# Binder variants against the Ruminobacter high frequency lysogenization protein

The target is the high frequency lysogenization protein from Ruminobacter.

Target sequence: MANDITAQTQAFAAICQASALIQELANCGTWDEDAAAILIKSLAVDSTDNLEELYPPQYLKKGYFSLVQCFGGNSGEQRYLQLAKYVILFIRLERKVTQSVTAAERLNRRLVDNTEQARARHLSVLDPGLIENLSNIYKSEISDTGLLKFNIYGRKSMLQQLHIQHKIRALILAAIKAVIHWRSAGGRRRSFIFRRARLVECANTRLKQI

Starting minibinder: MSDEKLLLVLFVPPDEEEDKYHQINVKVKNKEEEQALKELVADAAEKYDMEAIILDFKEPVEDEDGKQYVFLVDL

Co-folded model of the target and the binder:
């Protein structure tokens, strides 16, 4: 079994980036579009031998930074404690989604089809209609099946807006994919219990290079 | 002087239909106790099929009035 700390840290940073963007949307009503775009693009990728292509480090800075703050000693801040809570729930949700091979394959096919539509029509992956399609995929594949009810905390004025809700659901789907890649890189339940300091060190090194 | 620190352990049990967490604050006196805690948490997580995270607990900084607004994504 490959145990590549660099690849594990990169996939984990993508999970953290999804969480940070959800917080940004929920509290500010906006998101860093470059950081979001790499996560949404990744929905079309079922597996990869090259996480550097999937999650280009120059667009993953927010994820690496959030990883370091949360797991490197600043989890006492409410936003980073909440980020850690989102991360652990994404890991649980991924397990529930992938328990059924049929359900996981159907979800993946719908995600790929949506991304293919973007390419065929020359639309940004952040096109509002395509994001709404992702929101509908989340609702039918996750919400309607009762796998996990997910609470998002933030400002009511932001969270009531449909376009904000659509973006958040799309980011949860992206977080699920990032967890799949994390596991494929050798990430396990024990990884950040015993390797937290290694993950933080690796993330700090990557941040200095970006 | 001791290597004393406060740790926060978060668990998510296997059959929760809602985003519920269980959290425990644990004071460890040294690196040996921290390692023992890590082994206990890892063993419990495996035995009960839980997800678990250990964090360095730091005193909360003051947030804006502590208000939180909740949105259930599944609605």
């Amino acid at each position: 079994m490959a145990n590549d700390i660099t690849a594990q840290t990169q996939a984990f940073a993508a999970i953290c980036q999804a969480s940070a963007l959800i917080q940004e949307l929920a509290n500010c009503g906006t998101w860093d579009e470059d950081a979001a775009a790499i996560l949404i693009k990744s929905l079309a990728v079922d597996s990869t031998d090259n996480l550097e292509e999937l999650y280009p480090p120059q667009y993953l800075k927010k994820g690496y930074f959030s990883l370091v703050q949360c797991f490197g000693g600043n989890s006492g801040e409410q936003r980073y404690l909440q980020l850690a809570k989102y991360v652990i729930l994404f890991i649980r949700l991924e397990r529930k989604v992938t328990q059924s091979v049929t359900a996981a394959e159907r979800l993946n096919r719908r995600l790929v089809d949506n991304t293919e539509q973007a390419r065929a029509r020359h639309l940004s992956v952040l096109d509002p209609g395509l994001i709404e399609n992702l929101s509908n995929i989340y609702k039918s594949e996750i919400s309607d099946t009762g796998l996990l009810k997910f609470n998002i905390y933030g400002r009511k004025s932001m969270l009531q807006q449909l376009h904000i809700q659509h973006k958040i659901r799309a980011l949860i789907l992206a977080a699920i994919k990032a967890v799949i890649h994390w596991r494929s890189a050798g990430g396990r339940r024990r990884s950040f219990i015993f390797r937290r300091a290694r993950l933080v060190e690796c993330a700090n090194t990557r941040l200095k290079q970006i | 002087m001791s290597d004393e620190k406060l740790l926060l352990v978060l668990f998510v049990p296997p059959d929760e239909e809602e985003d519920k967490y269980h959290q425990i604050n644990v004071k460890v006196k040294n690196k040996e106790e921290e390692q023992a805690l890590k082994e206990l948490v890892a063993d419990a997580a495996e035995k009960y099929d839980m997800e678990a995270i250990i964090l360095d607990f730091k005193e909360p900084v003051e947030d804006e009035d502590g208000k939180q607004y909740v949105f259930l994504v599944d609605l």

All structures and outcomes described here are computed, not measured.

## The arginine patch and neighboring loops

The first design, F11->L + V12->L + E51->H + K58->L, ranks lower than the starting sequence, which remains the parent. In the parent, binder E51 pairs with target R95 and R189, while binder V12 rests against target I88, L89 and R92. The other two positions hardly reach the target. The variant cannot be placed reliably, so loss of the acid is only a plausible cause.

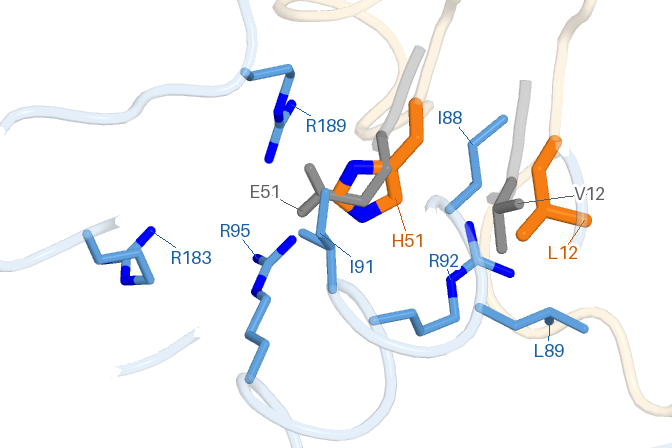
E51->H and V12->L, with old side chains in gray and new ones in orange, among target residues in blue, including I88, R92, R95 and R189. The close-ups each come from a single predicted structure, whose polar contacts are dashed; the description keeps to bonds found in a majority of the models.

E17->S + E34->R + E46->G + E51->K ranks far worse than the parent sequence and yields no dependable complex. Three of the replaced acids form salt bridges: binder E34 and E46, on the helix, with target R196 and R189 respectively, and binder E51 with target R95 and R189. Removing one charge and reversing two probably turns attraction to these arginines into repulsion.

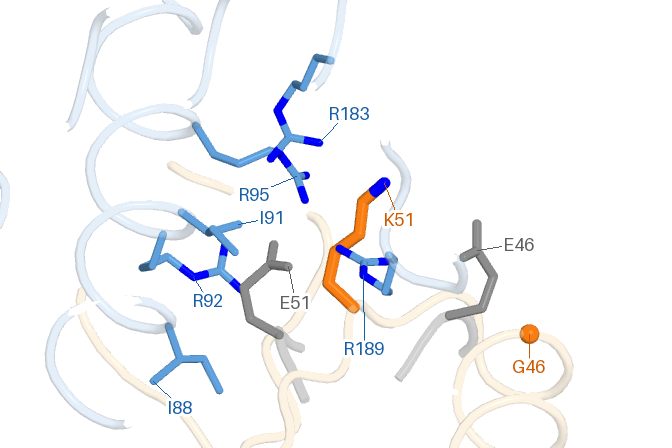
E51->K and E46->G, laid onto the parent's pose, near target R92, R95 and R189.

The calculation strongly disfavors V41->A + D49->S. In the parent sequence, V41 of the binder helix lies against target I193, and binder loop residue D49 pairs with target R189. The changes shrink a hydrophobic side chain and remove a charge, but with no trustworthy structure for the variant, neither can be singled out.

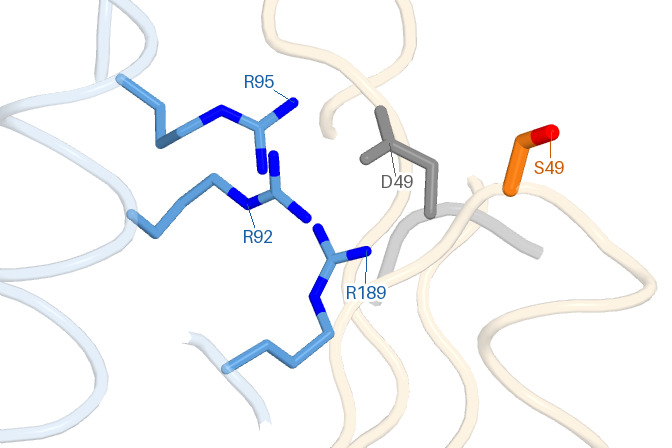
D49->S, laid onto the parent's pose, beside target R92, R95 and R189.

D19->A + D74->G ranks about level with the parent sequence, which is retained. Binder D19 hydrogen bonds to target N151. Alanine gives up those bonds but touches target L148 and keeps the backbone bond to target K149, suggesting that the carboxylate is dispensable. Binder position 74 has little contact to lose.

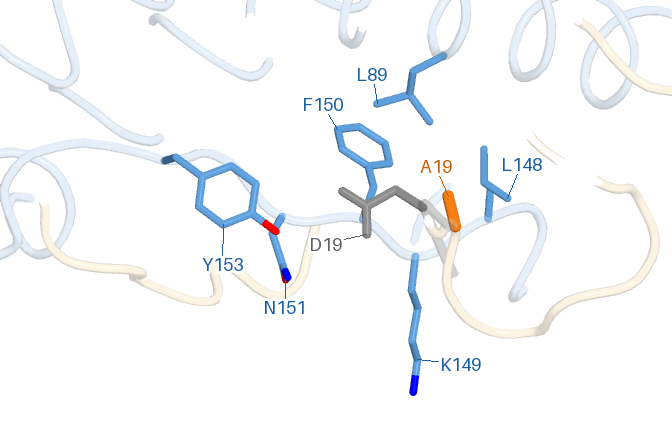
D19->A beside target L148, K149, F150 and N151.

## The hydrophobic patch and the target strand

With I53->M + D74->G, the design ranks higher and becomes the parent sequence. Position 53, on the binder's third strand, sits against target F71, I88 and F192, and methionine also reaches target V87. Binder G74 only grazes the target. Elsewhere, binder Q23 gains a hydrogen bond to target K85. Since D74->G also appears in the preceding, neutral design, the longer and more flexible methionine is the likelier contributor.

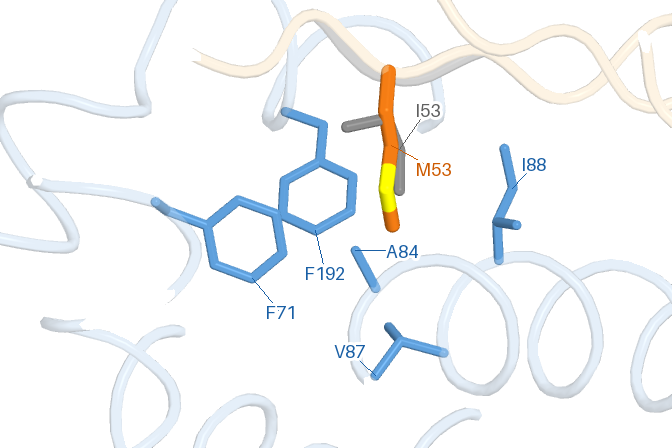
I53->M among target F71, V87, I88 and F192.

E51->D + D56->Q + V70->P + L75->A comes out far ahead in the prediction, and all four changes are carried forward. Binder D51 forms salt bridges with target R92, R95 and R189, where the glutamate in this parent pairs only with R189. Binder Q56 exchanges a salt bridge to target R196 for a hydrogen bond, and its backbone bonds to target C70 and G73.

On the binder's fourth strand, P70 keeps contact with target Y153 and adds N151. Binder A75 gives up the leucine's packing against target Y138, I152, I168 and R169. The new polar contacts may outweigh that loss, although no single change can take the credit.

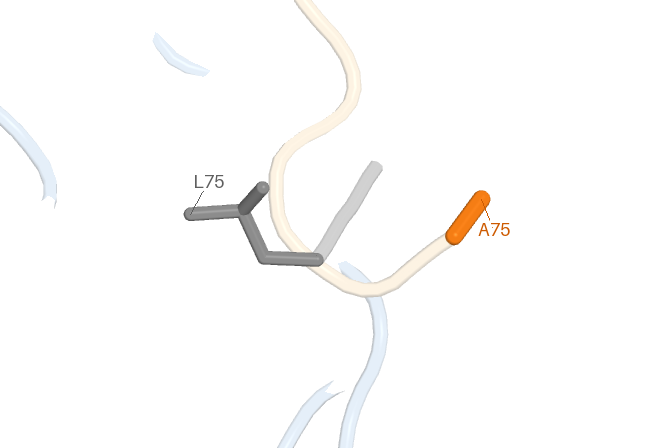
L75->A, with the old binder laid onto the new pose and no target residue near enough to draw.

The design with Q35->M + L72->I + V73->Q + G74->V ranks lower and is set aside. Binder V73 nestles among target Y138, F150, I152 and I172 and bonds to the F150 backbone, whereas glutamine makes little contact. Binder V74 takes over much of that role, and binder I72 bonds to the backbone of target I152, suggesting a less favorable shift in strand pairing. On the binder helix, M35 adds contact with target F194.

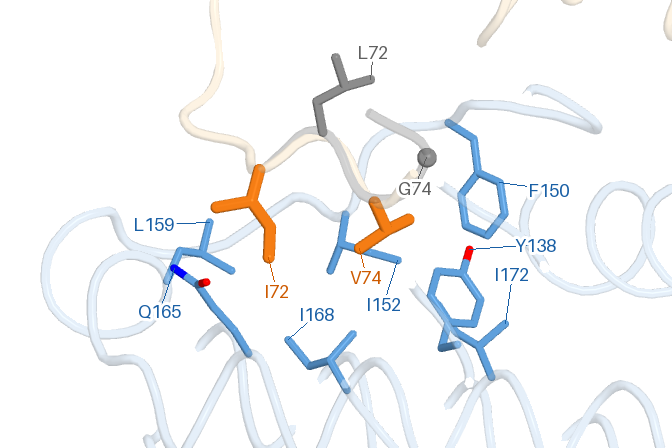
L72->I and G74->V near target F150, I152, L159 and I172.

L7->G + D51->A + F57->R is much less likely to bind, by the model, and no reliable binding mode emerges. Alanine removes the binder acid that pairs with target R92, R95 and R189. Arginine replaces a ring that lies against target C70, S75, Y80 and L81. Binder L7 scarcely meets the target, but glycine could loosen the first strand. Any of these may contribute.

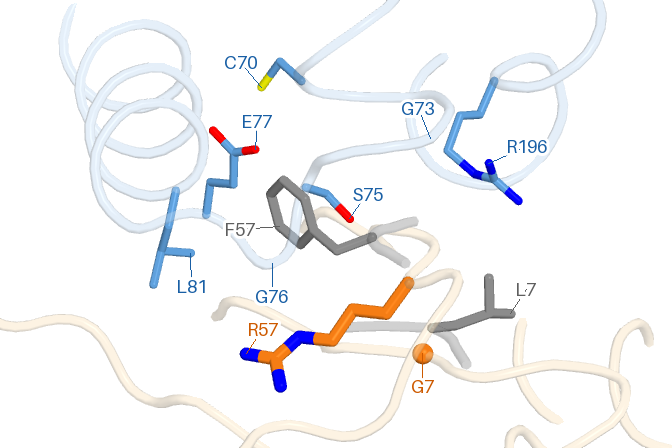
F57->R and L7->G with target C70, S75, L81 and R196.

## The helix face around target K85 and L89

L10->F + E18->L ranks worse than the parent sequence. On the binder's first strand, L10 touches target A84, K85 and I88, and the bulkier phenylalanine keeps only K85 and I88. Binder L18 leaves target K149 and spreads across L89, R92, K96, L148 and F150. That broader contact comes with losses elsewhere, including the backbone bond from binder Q56 to target G73, so the overall fit may be disturbed.

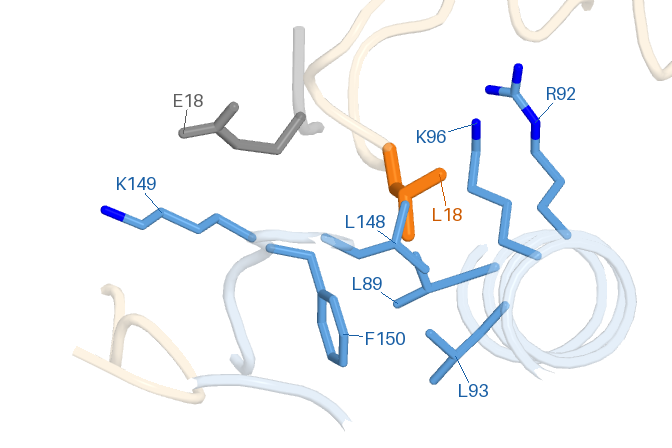
E18->L among target L89, R92, K96, L148 and F150.

The calculation favors D19->A + Y21->V, which becomes the parent sequence. Binder A19 trades a hydrogen bond to target N151 for contact with L148 and a backbone bond to K149. Binder V21 covers target K85 and L89, as the tyrosine does, and binder E17 and Q23 gain hydrogen bonds to target K149 and K85, respectively. Smaller side chains may let the loop settle better, though D19->A brings no gain in its earlier pairing.

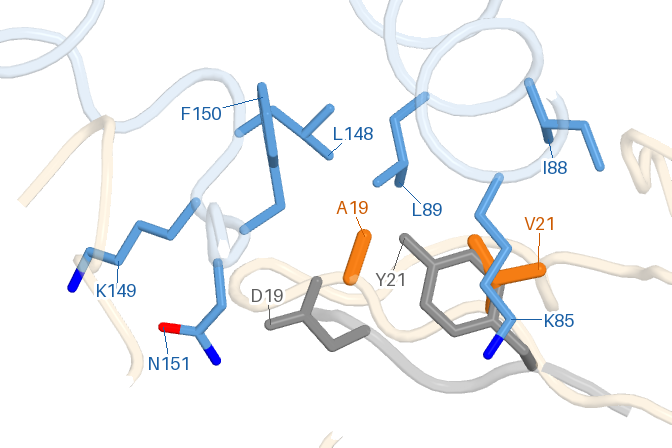
D19->A and Y21->V beside target K85, L89, L148 and K149.

## The binder's third and fourth strands and their loops

D49->M + Q68->Y + P70->A + F71->S comes out behind in the prediction. Binder F71 packs against target I152, L159, Q165 and I168; serine preserves the backbone bond to I152 but packs only against L159. Binder M49 loses the salt bridge to target R189, while binder positions 68 and 70 keep their partners. Losing the aromatic ring is a reasonable explanation, though it is not tested alone.

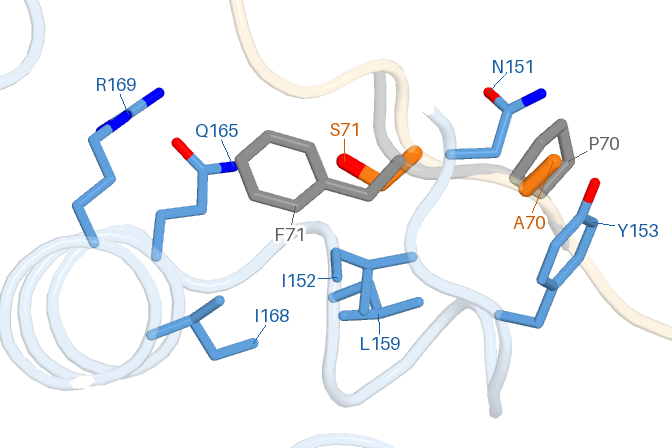
Binder F71->S and P70->A near target I152, Y153, L159 and I168.

Q35->M + D49->F leaves the ranking essentially unchanged and is not adopted. Binder M35 gains contact with target F194, while binder F49 gives up the salt bridge to target R189 and only brushes R92 and R95. Either the effects offset each other or that bridge matters little. The acid at binder position 49 therefore appears not to be essential.

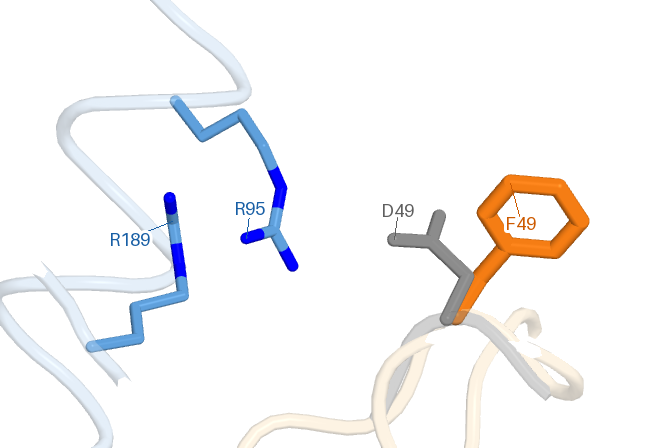
D49->F beside target R95 and R189.

The calculation neither favors nor disfavors L55->V + Q56->M, and the parent sequence stays. Valine keeps the leucine's contact with target F71. Binder M56 engages target G73 and R196 more closely than the glutamine does in this parent, and adds backbone bonds to target C70 and G73. Contacts lost at binder L10 and E17 may cancel those gains.

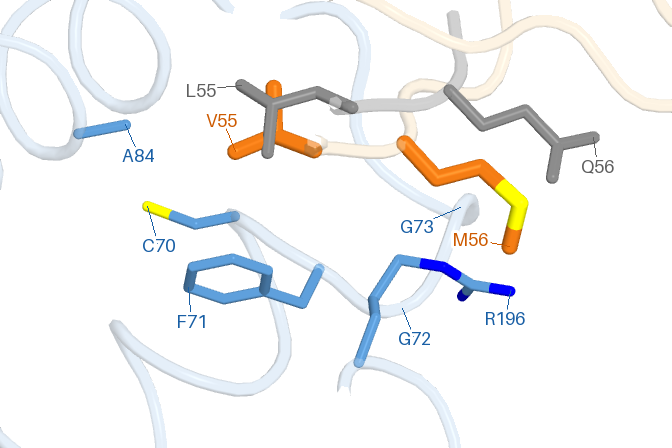
Q56->M and L55->V with target C70, F71, G73 and R196.

E62->D + D65->A also ranks about the same and is not carried forward. Binder position 62 bonds to target Q78 through its backbone, which either acid can supply. Binder A65 still touches target Y153 but loses the salt bridge to K85, perhaps at little cost because binder D63 also pairs with that lysine.

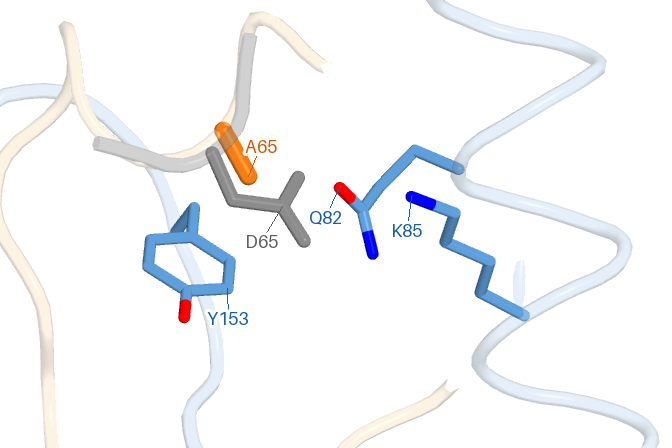
D65->A near target Q82, K85 and Y153.

By the model, L10->F + F57->T + D63->Q + E64->Y is less likely to bind than the parent sequence. Binder Q63 loses the salt bridge to target K85, while binder T57 and Y64 retain only glancing contact with target S75 and Q78, respectively. Binder F10 touches target K85 in place of I88. Both designs containing L10->F rank lower, but here the loosened loop contacts are an equally plausible cause.

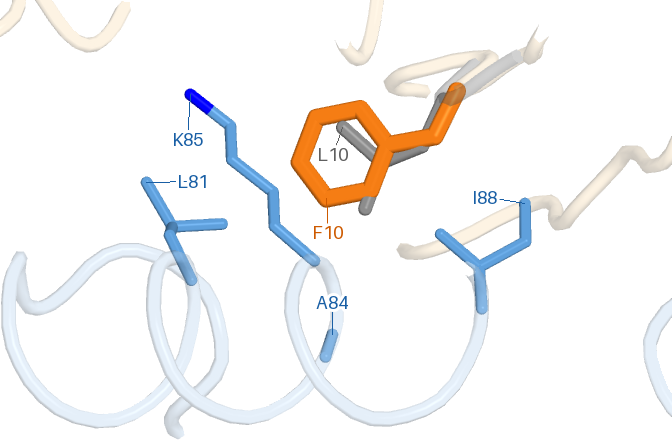
L10->F against target L81, A84, K85 and I88.

## Polar contacts along the target helix from Q82 to R95

E18->P + D51->E + A52->M ranks better and becomes the parent sequence. Binder E51 keeps the salt bridges to target R92 and R95, drops the one to R189, and adds contact with I88. Binder P18 stays against target K149 and may stiffen its loop, while binder position 52 remains peripheral. The contacts do not clearly explain the gain. Since both directions of the exchange at position 51 occur in improved designs, charge seems more important there than length.

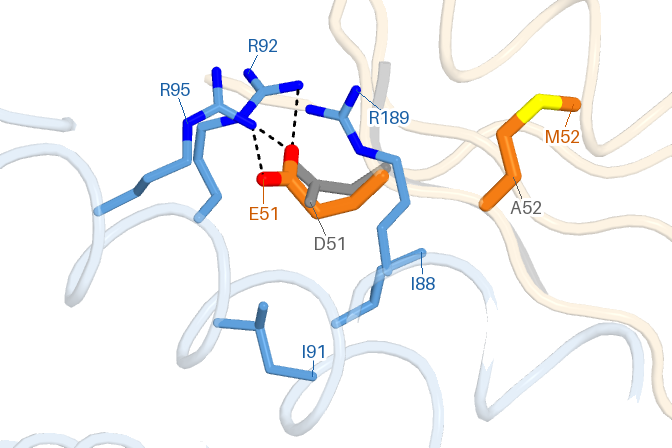
D51->E and A52->M near target I88, R92, R95 and R189.

Q23->P + A42->G + Q68->Y is disfavored by the calculation. Binder P23 touches target L81 but loses the hydrogen bond to K85. Binder Y68 stays against target Y153 and G154 but loses the hydrogen bond to Q82, and binder G42 has little of the alanine's contact with target F194. Proline in a strand and glycine in a helix may also destabilize the binder itself.

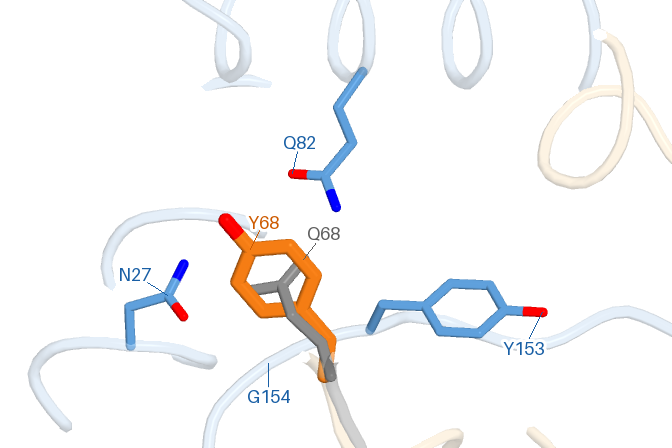
Q68->Y beside target N27, Q82, Y153 and G154.

## The interface as a whole

The best design is the one produced by E18->P + D51->E + A52->M, and it ranks far higher than the start. Its net changes are E18->P + D19->A + Y21->V + A52->M + I53->M + D56->Q + V70->P + D74->G + L75->A.

Final sequence: MSDEKLLLVLFVPPDEEPAKVHQINVKVKNKEEEQALKELVADAAEKYDMEMMILQFKEPVEDEDGKQYPFLVGA

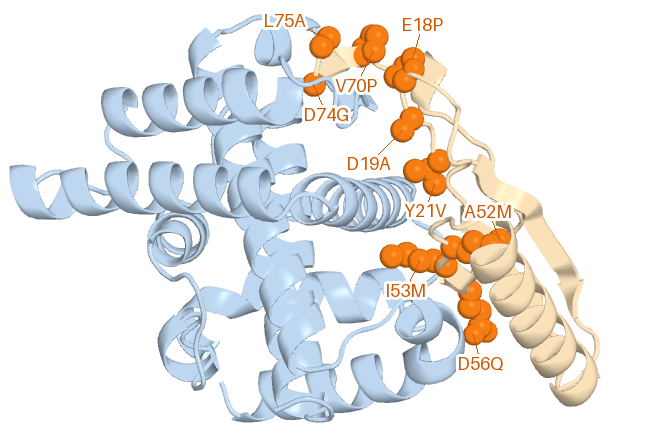
The final complex, with the target in pale blue, the binder in pale orange and side chains that differ from the start as orange spheres.

The predictions favor a binder that presents acids to target R92, R95 and R189. Binder position 51 accepts aspartate or glutamate, and every design lacking an acid there ranks lower, although always with other changes present. Binder E46 and D49 add salt bridges, of which the latter appears replaceable.

Beside this charged patch, the favored design places hydrophobic side chains: binder M53 against target F71, V87, I88 and F192, compact aliphatic residues at binder positions 10, 12 and 21 along the target helix, and binder V41 and A42 against target I193 and F194. The binder's fourth strand pairs with the backbone of target F150 to G154, with an aromatic ring at binder position 71 and valine at 73 packing around target I152. Binder Q23, D63 and Q68 supply polar partners for target K85 and Q82.

The predictions tend to disfavor designs that set positive charge against the arginines, put polar residues at binder positions 57, 71 or 73, enlarge binder L10 to phenylalanine, or introduce glycine into the binder's helix or first strand. Because the changes come in groups, these preferences remain inferences about the individual positions.